# Redesigning an antibody against a DUF177 protein

The target is a DUF177 domain-containing protein from unclassified Candidatus Omnitrophota: MKLDIARLADGKEVIFRESWDPIDYDLNVPGREHKSSLDVEAIVQRDSGIIKVKVLLRSLLCLTCSRCFKDFEQGLDKVLNFIYSVDLSEKKIELDDDIRGELILDYPQKILCKEDCKGMCPYCGADLNIEKCKCSYSV

The starting Fv has a heavy chain (HC) and a light chain (LC), each numbered sequentially: VH: EVQLQQSGAELVKPGASVKLSCKASGYTFTDDNMHWVKQRPGRGLEWIGRIIPKAGNTKYNEKFKSKATLTVDKPSSTAYMQLSSLTSEDSAVYYCARMLYYRHYSLAYWGQGTTLTVSS VL: QAVVTQESALTTSPGETVTLTCRSSTGAVTTRNYANWVQEKPDHLFTGLIGGTSNRVPGVPARFSGSLIGNKAALTITGAQTEDEAIYFCALRHNKLWVFGGGTKLTVL

The two are predicted to dock like this:
């Protein structure tokens, strides 16, 4: 997303909107894939030599549970805030790498389909949320 | 059932413009990207570009950037391609194709094609 | 500009296994090229078979499979049928753009 800031007056808020194809921005990683386009809304305001950008991100994700390994859906609704210092030669700001970086870096270490997911039996693979494991395995 | 119904054959003169349509049904129009492809006999398939219906974002093959303009009308679930400054080289069959967005990333469903003939 | 190359023609028999290949001029084909396979039957009837290298489009027969073999994308038809006689195009994604191969005419005798 390139923001045209050449005509942005001080204190004036301007909104830019795009939809991103996740494969164009390498947004999909194993266990966290976009089921929809990523909606990107940038709310931009100039304050003297500083450009403040608030980015609203919306998508639908397919996630893999870290405990039971089943796929589930979850909405993405994320707010990012960026500050840019611009000089007189700067007429556009490019947000792509900053937005992508924040999406990738904010990847949780554990993804659970529900808070109390009981997971999968490590010996037989039973989904402990819907059945009891009958394994006669000595721990 | 997914269907892409394209507009009928066109016979046009050189220098004119034409607007081809592709009406989608059987799925949520804004969920997937719409691609456009050109086929000429003996020249195989050429990818023209694609549009993301939600916001109208486009990408074009460099060869078609000054030739084709992709748009959508979300209420009617219809994608359009306008071809400008027509020449005999634009005589072809043109297809719309829905790219399944999630996990497949496949040109799964194709329209029946629109034959464009540019003749003086 | 990337050039995508396919066999121009292949012949097989019913029940045989046949593999079509798809090569890129820019280097090895990887999963980042999101290889697509599309079937054209008579009267310009186009059907997507495979996308993202190996993901079968819903409703496509299981005899169609996609893979990477060496530096190429591949479409394998296991147990070819007479109805599989068609032209098969591959498409590869390069620099956010799509490039089609020249197509392979598969004859089933």
């Amino acid at each position: 997303m390139k923001l045209d800031i050449a005509r942005l007056a001080d204190g004036k808020e301007v909104i830019f909107r795009e939809s991103w194809d996740p494969i164009d921005y390498d947004l999909n990683v194993p266990g966290r894939e976009h089921k929809s386009s990523l909606d990107v809304e940038a709310i931009v305001q100039r304050d003297s030599g500083i450009i403040k950008v608030k980015v609203l991100l919306r998508s639908l994700l397919c996630l893999t549970c870290s405990r039971c390994f089943k796929d589930f859906e979850q909405g993405l609704d994320k707010v990012l805030n960026f500050i840019y210092s611009v000089d007189l030669s700067e007429k556009k700001i490019e947000l792509d790498d900053d937005i992508r970086g924040e999406l990738i870096l904010d990847y949780p270490q554990k993804i659970l389909c529900k808070e109390d997911c009981k997971g999968m039996c490590p010996y037989c693979g039973a989904d402990l949320n819907i059945e009891k494991c009958k394994c006669s395995y000595s721990v | 059932e997914v269907q892409l119904q394209q507009s009928g054959a066109e016979l046009v003169k050189p220098g004119a413009s034409v607007k081809l349509s592709c009406k989608a049904s059987g799925y949520t129009f804004t969920d997937d990207n719409m691609h456009w492809v050109k086929q000429r006999p003996g020249r195989g398939l050429e990818w023209i570009g694609r549009i993301i219906p939600k916001a109208g974002n486009t990408k074009y093959n460099e060869k078609f950037k000054s030739k084709a303009t992709l748009t959508v009308d979300k209420p009617s679930s219809t994608a359009y391609m306008q071809l400008s400054s027509l020449t005999s080289e634009d005589s072809a069959v043109y297809y719309c194709a829905r790219m399944l967005y999630y996990r497949h990333y496949s040109l799964a469903y194709w329209g029946q094609g629109t034959t464009l003939t540019v003749s003086s | 500009q990337a050039v995508v190359t396919q066999e121009s023609a292949l012949t097989t028999s019913p029940g045989e296994t046949v593999t079509l290949t798809c090569r890129s001029s820019t280097g090895a084909v990887t999963t980042r090229n999101y290889a697509n396979w599309v079937q054209e039957k008579p009267d310009h009837l186009f059907t997507g078979l495979i996308g993202g290298t190996s993901n079968r489009v819903p409703g496509v027969p299981a005899r169609f499979s996609g893979s990477l073999i060496g530096n190429k994308a591949a479409l394998t038809i296991t147990g070819a049928q007479t109805e599989d006689e068609a032209i098969y195009f591959c498409a590869l994604r390069h620099n956010k753009l799509w490039v089609f191969g020249g197509g392979t005419k598969l004859t089933v005798l």

All structures and effects here come from computation, not experiment.

## Mutant 1

The replacements are Y to K at HC position 105, R to L at LC 32 and Y to S at LC 34. Both tyrosines pack against target I23, and the arginine pairs with target D26. If you make these replacements, predicted binding goes down. No reliable pose emerges, perhaps because I23 loses its aromatic cover.

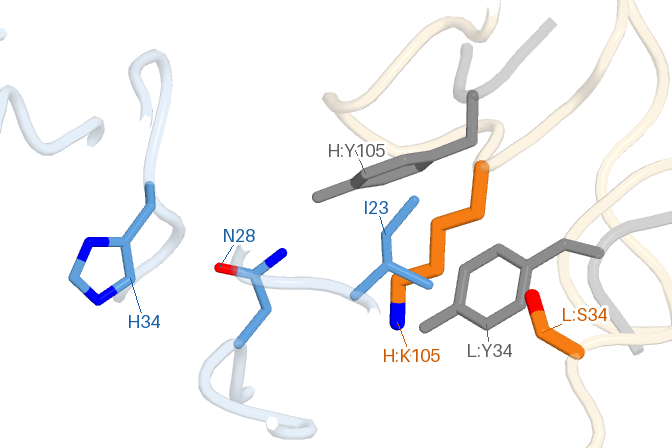
Y to K at HC 105 and Y to S at LC 34 near target I23 and N28, with old side chains gray, new ones orange and target residues blue. In every panel, a dashed line is a polar contact in that particular model; the discussion ignores those that don't recur across predictions.

## Mutant 2

R becomes L at LC position 93. The arginine packs against target I23, hydrogen-bonds to its backbone and forms a salt bridge with D24. This replacement leaves the predicted hold tighter, and the mutant becomes the running best. Leucine keeps only the packing, while HC Y105 gains a hydrogen bond to target E33. A nonpolar neighbor probably suits I23 better than a charge that is costly to bury.

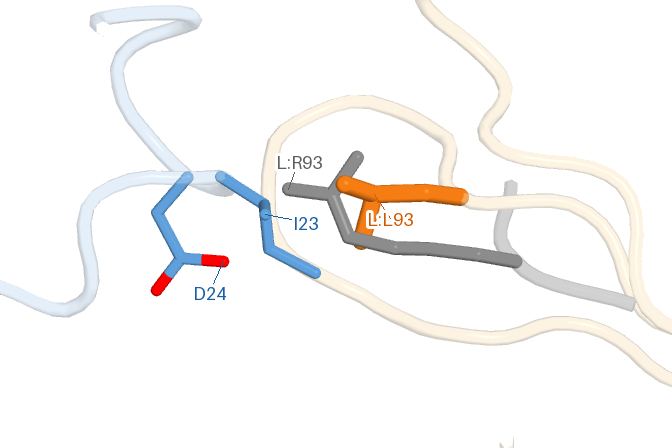
R to L at LC 93, beside target I23 and D24.

## Mutant 3

M becomes I at HC position 99, Y becomes L at HC 101, and L returns to R at LC 93. M99 has no stable contact, Y101 lies against target D21 and P22, and L93 against target I23. So, versus the running best, this mutant is predicted to bind much more weakly. Its placement is uncertain; undoing the helpful leucine and removing a ring may both contribute.

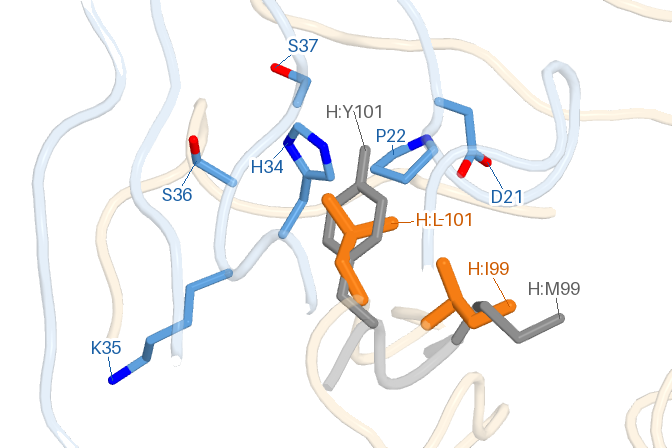
Y to L at HC 101 and M to I at HC 99, with target D21, P22 and H34 to S37.

## Mutant 4

R becomes H at HC position 50, and A becomes D at HC 55. The arginine pairs with target D21 and D24; the alanine grazes target S19. With both replacements, predicted binding goes up, giving a new running best. H50 only brushes D21, but D55 hydrogen-bonds to target S37 and HC K59 picks up D24. These new bonds may outweigh the lost salt bridges.

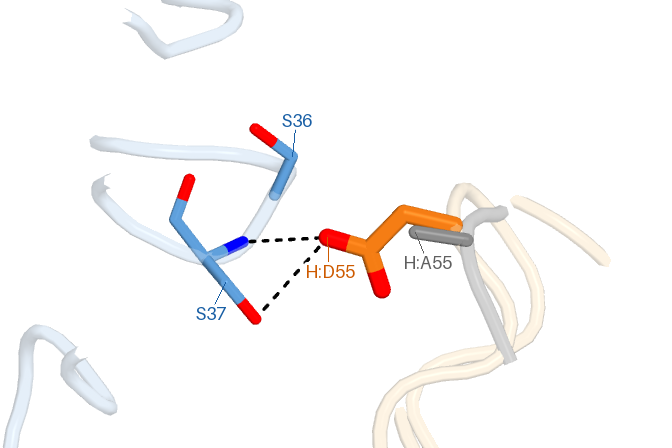
A to D at HC 55 near target S36 and S37, with the old binder overlaid on the new pose.

## Mutant 5

R becomes N at LC position 32, and Y becomes Q at LC 34. R32 pairs with target D26, though close to the like-charged R100; Y34 touches target I23 and hydrogen-bonds to D26. The pair leaves the predicted hold far looser. No dependable pose results, suggesting that amides cannot stand in for the charge, the ring or both.

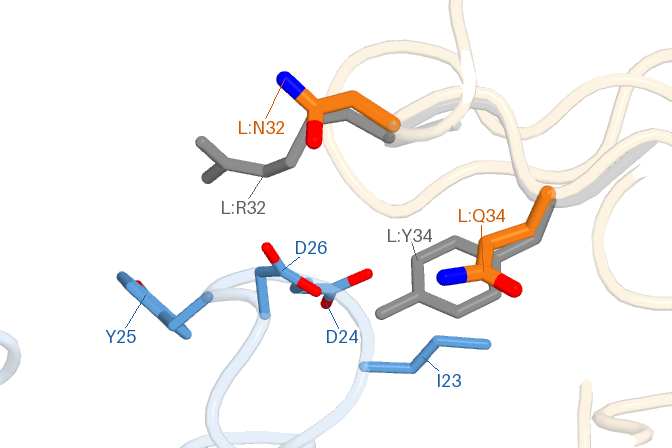
R to N at LC 32 and Y to Q at LC 34, overlaid on the earlier pose beside target I23 to D26.

## Mutant 6

N becomes Q at HC position 57, and Y becomes K at HC 101. N57 hydrogen-bonds to target S19 and S37, and Y101 to target D21. Against the running best, this mutant is expected to bind more weakly. The binder shifts, with Q57 against target E18 and K101 bonded to S37, apparently a poor trade for the old hydrogen bonds.

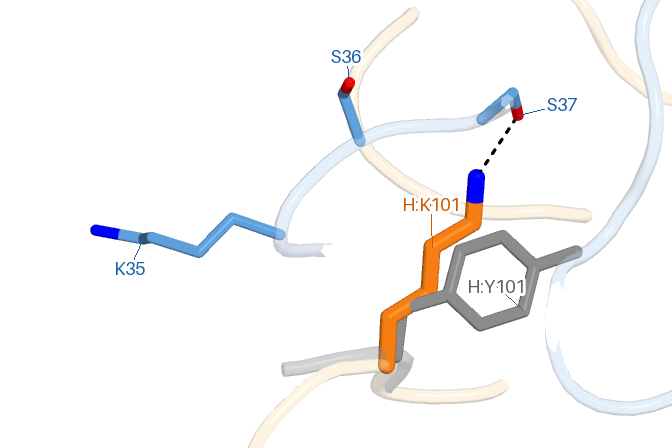
Y to K at HC 101 near target K35 to S37, with the old binder overlaid on the new pose.

## Mutant 7

I becomes S at HC position 52, and Y becomes S at HC 105. I52 touches target S37; Y105 touches target N28 and hydrogen-bonds to E33. If you make both replacements, predicted binding falls sharply. The model finds no convincing pose, and serine is probably too small to fill one or both spaces.

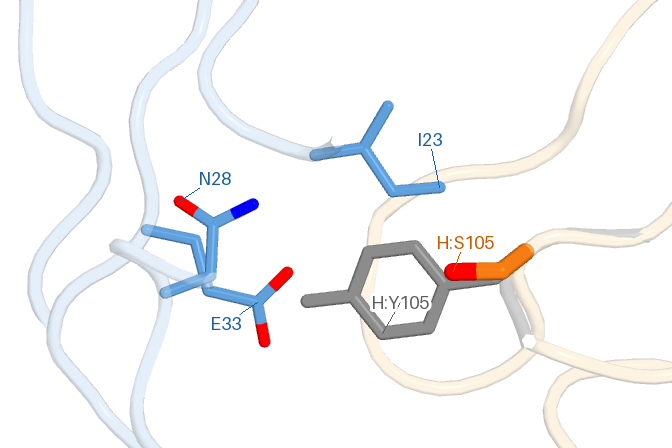
Y to S at HC 105, overlaid on the earlier pose near target I23, N28 and E33.

## Mutant 8

N becomes M at HC position 57, and R becomes W at LC 32. N57 bonds to target S19 and S37, and R32 to target D26. These replacements leave the modelled hold much looser, with no trustworthy pose. Largely nonpolar side chains are likely poor partners for these hydroxyls and this carboxylate.

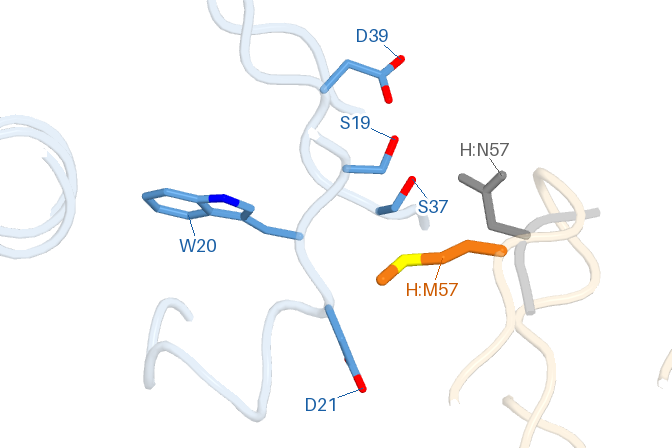
N to M at HC 57, near target S19, W20 and S37.

## Mutant 9

Three HC replacements come together: H to R at position 50, L to G at 100 and A to S at 108. Only H50 reaches the target, brushing D21. This mutant is predicted to bind tighter than the running best and succeeds it. The pose shifts: R50 pairs with target D24, and HC I52 settles against target S19, W20 and D21. G100 and S108 make no stable contact but might alter the loop's shape, so the credit cannot be assigned.

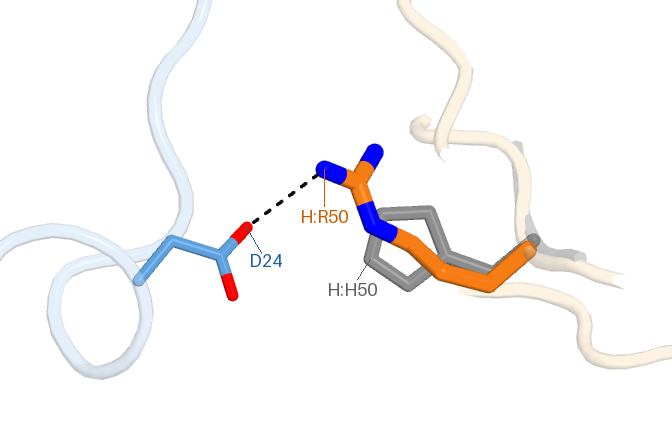
H to R at HC 50 beside target D24, with the old binder overlaid on the new pose.

## Mutant 10

D becomes Y at HC position 32, and R becomes K at HC 50. D32 has no lasting contact, while R50 pairs with target D24. Make both replacements and predicted binding rises, so they are carried forward. K50 bridges target D21 and D24, and HC K59 gains contacts with target D24 and Y25. Lysine may fit well between the two acids; contacts reveal no role for Y32.

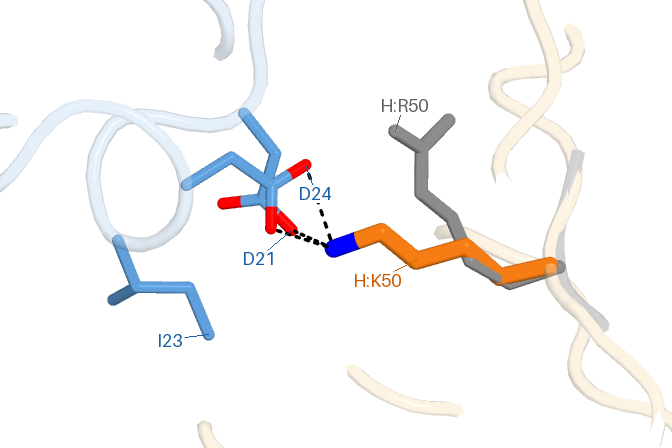
R to K at HC 50, near target D21, I23 and D24.

## Mutant 11

N becomes K at HC position 57, Y becomes E at LC 34, and L becomes I at LC 93. N57 touches target E18 and bonds to the S19 backbone; the other two flank target I23. The trio leaves the predicted hold looser. K57 gains a salt bridge to E18 but loses the backbone bond. E34 and I93 still touch I23, though a carboxylate probably suits it poorly.

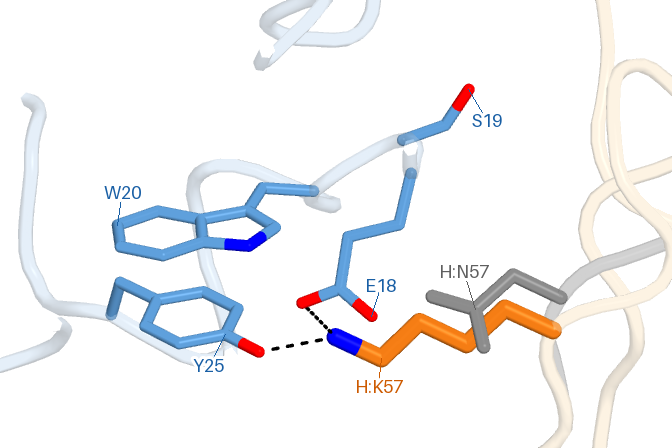
N to K at HC 57, near target E18, S19 and Y25.

## Mutant 12

N becomes I at HC position 57, and Y becomes A at HC 101. N57 contacts target E18 and S19, while Y101 spans target D21, P22 and K35 to S37. Versus the running best, this mutant is predicted to bind far more weakly. I57 keeps only E18, and A101 just grazes K35. Losing the ring's broad packing and the bond to S19 is the likely cause.

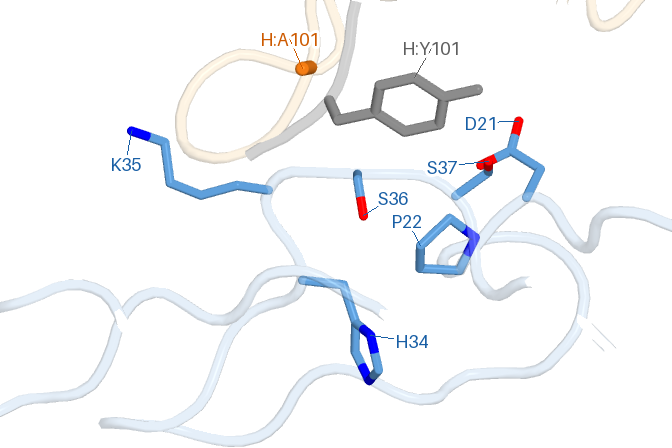
Y to A at HC 101, with target D21, P22 and K35 to S37.

## Mutant 13

Y becomes E at HC position 102, where the ring rests on target E33, K35 and C62. With this replacement, predicted binding goes down. Glutamate keeps those neighbors and adds a backbone hydrogen bond to target H34, but its charge sits close to E33 and probably repels it.

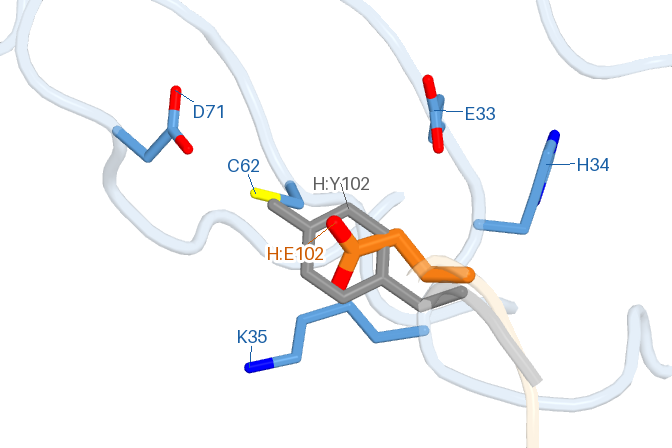
Y to E at HC 102, among target E33, H34, K35 and C62.

## Mutant 14

Y becomes K at HC position 101, L becomes E at LC 93, and W becomes Y at LC 98. Y101 covers target D21, P22 and K35 to S37; L93 packs against target I23, which W98 skims. Together they leave the expected hold far looser. No pose is credible, plausibly because charges replace two packing residues.

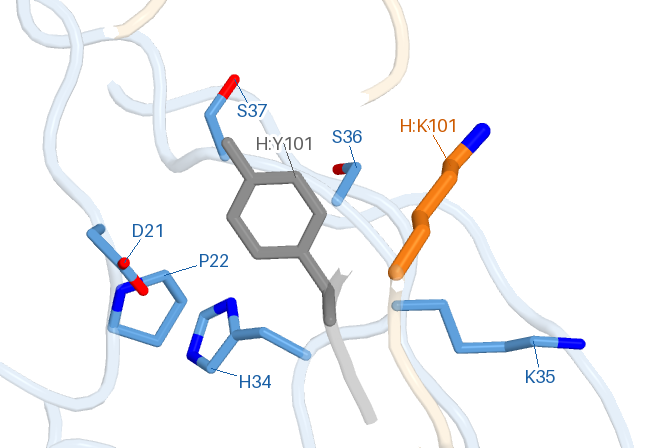
Y to K at HC 101, overlaid on the earlier pose near target D21, P22 and K35 to S37.

## Mutant 15

Y becomes R at HC position 101, on that same patch, and Y becomes W at LC 34, against target I23. This mutant is predicted to bind much more weakly than the running best. W34 still meets I23. R101 bonds to the backbone of target K35, but lost packing and repulsion from that lysine probably cost more.

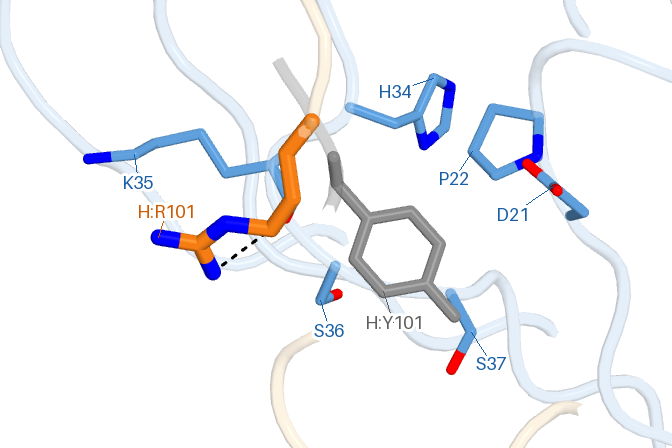
Y to R at HC 101, with target D21, P22 and K35 to S37.

## Mutant 16

K becomes D at LC position 96, which lies against target D24. If you make this replacement, predicted binding stays about the same, and the running best stands. Aspartate keeps the contact, suggesting that charge matters little here.

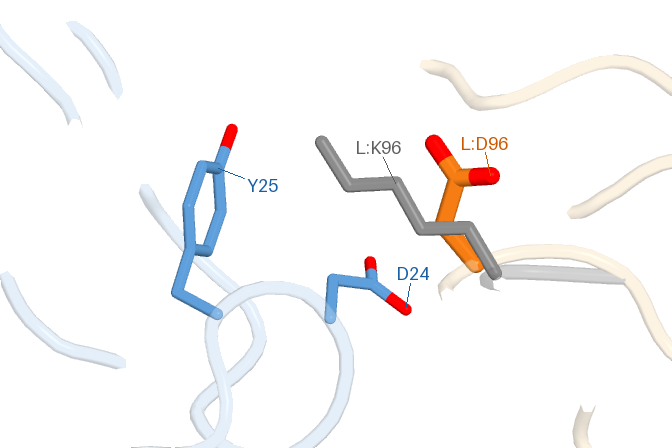
K to D at LC 96, beside target D24 and Y25.

## What the target wants

The best design overall is mutant 10, predicted to bind far better than the start, with a confidently modelled interface. It carries Y32, K50, D55, G100 and S108 in the HC and L93 in the LC.

Its sequence is: VH: EVQLQQSGAELVKPGASVKLSCKASGYTFTDYNMHWVKQRPGRGLEWIGKIIPKDGNTKYNEKFKSKATLTVDKPSSTAYMQLSSLTSEDSAVYYCARMGYYRHYSLSYWGQGTTLTVSS VL: QAVVTQESALTTSPGETVTLTCRSSTGAVTTRNYANWVQEKPDHLFTGLIGGTSNRVPGVPARFSGSLIGNKAALTITGAQTEDEAIYFCALLHNKLWVFGGGTKLTVL

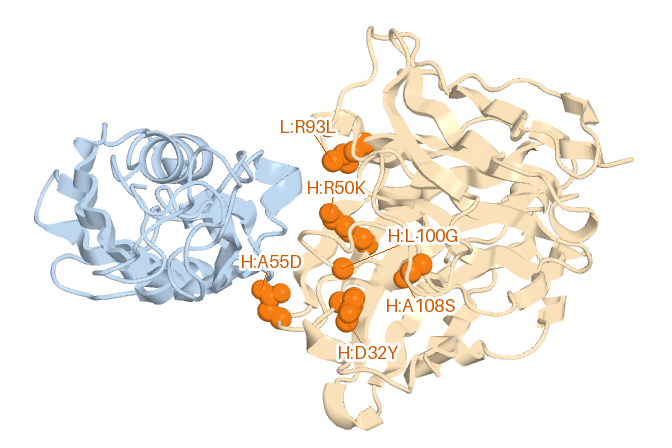
The final complex, with the target pale blue, the binder pale orange and side chains that differ from the start as orange spheres.

The predictions favor hydrophobic cover for target I23, from LC L93, LC Y34 and HC Y105. They favor tyrosine at HC 101, across target D21, P22 and K35 to S37, and at HC 102, beside target E33. Positive side chains meet the target's acids: HC K50 at D21 and D24, HC K54 at D39, and LC R32 at D26. Along the target strand around S19, HC I52 supplies packing, while HC D55 and N57 supply hydrogen bonds.

The predictions argue against arginine at LC 93 and glutamate at HC 102, each compared by a single replacement. Every mutant altering HC 52, 57, 101 or 105, or LC 32 or 34, also fares worse, though always with other replacements present. An extra salt bridge is no guarantee: near I23, the computed preference is for nonpolar packing.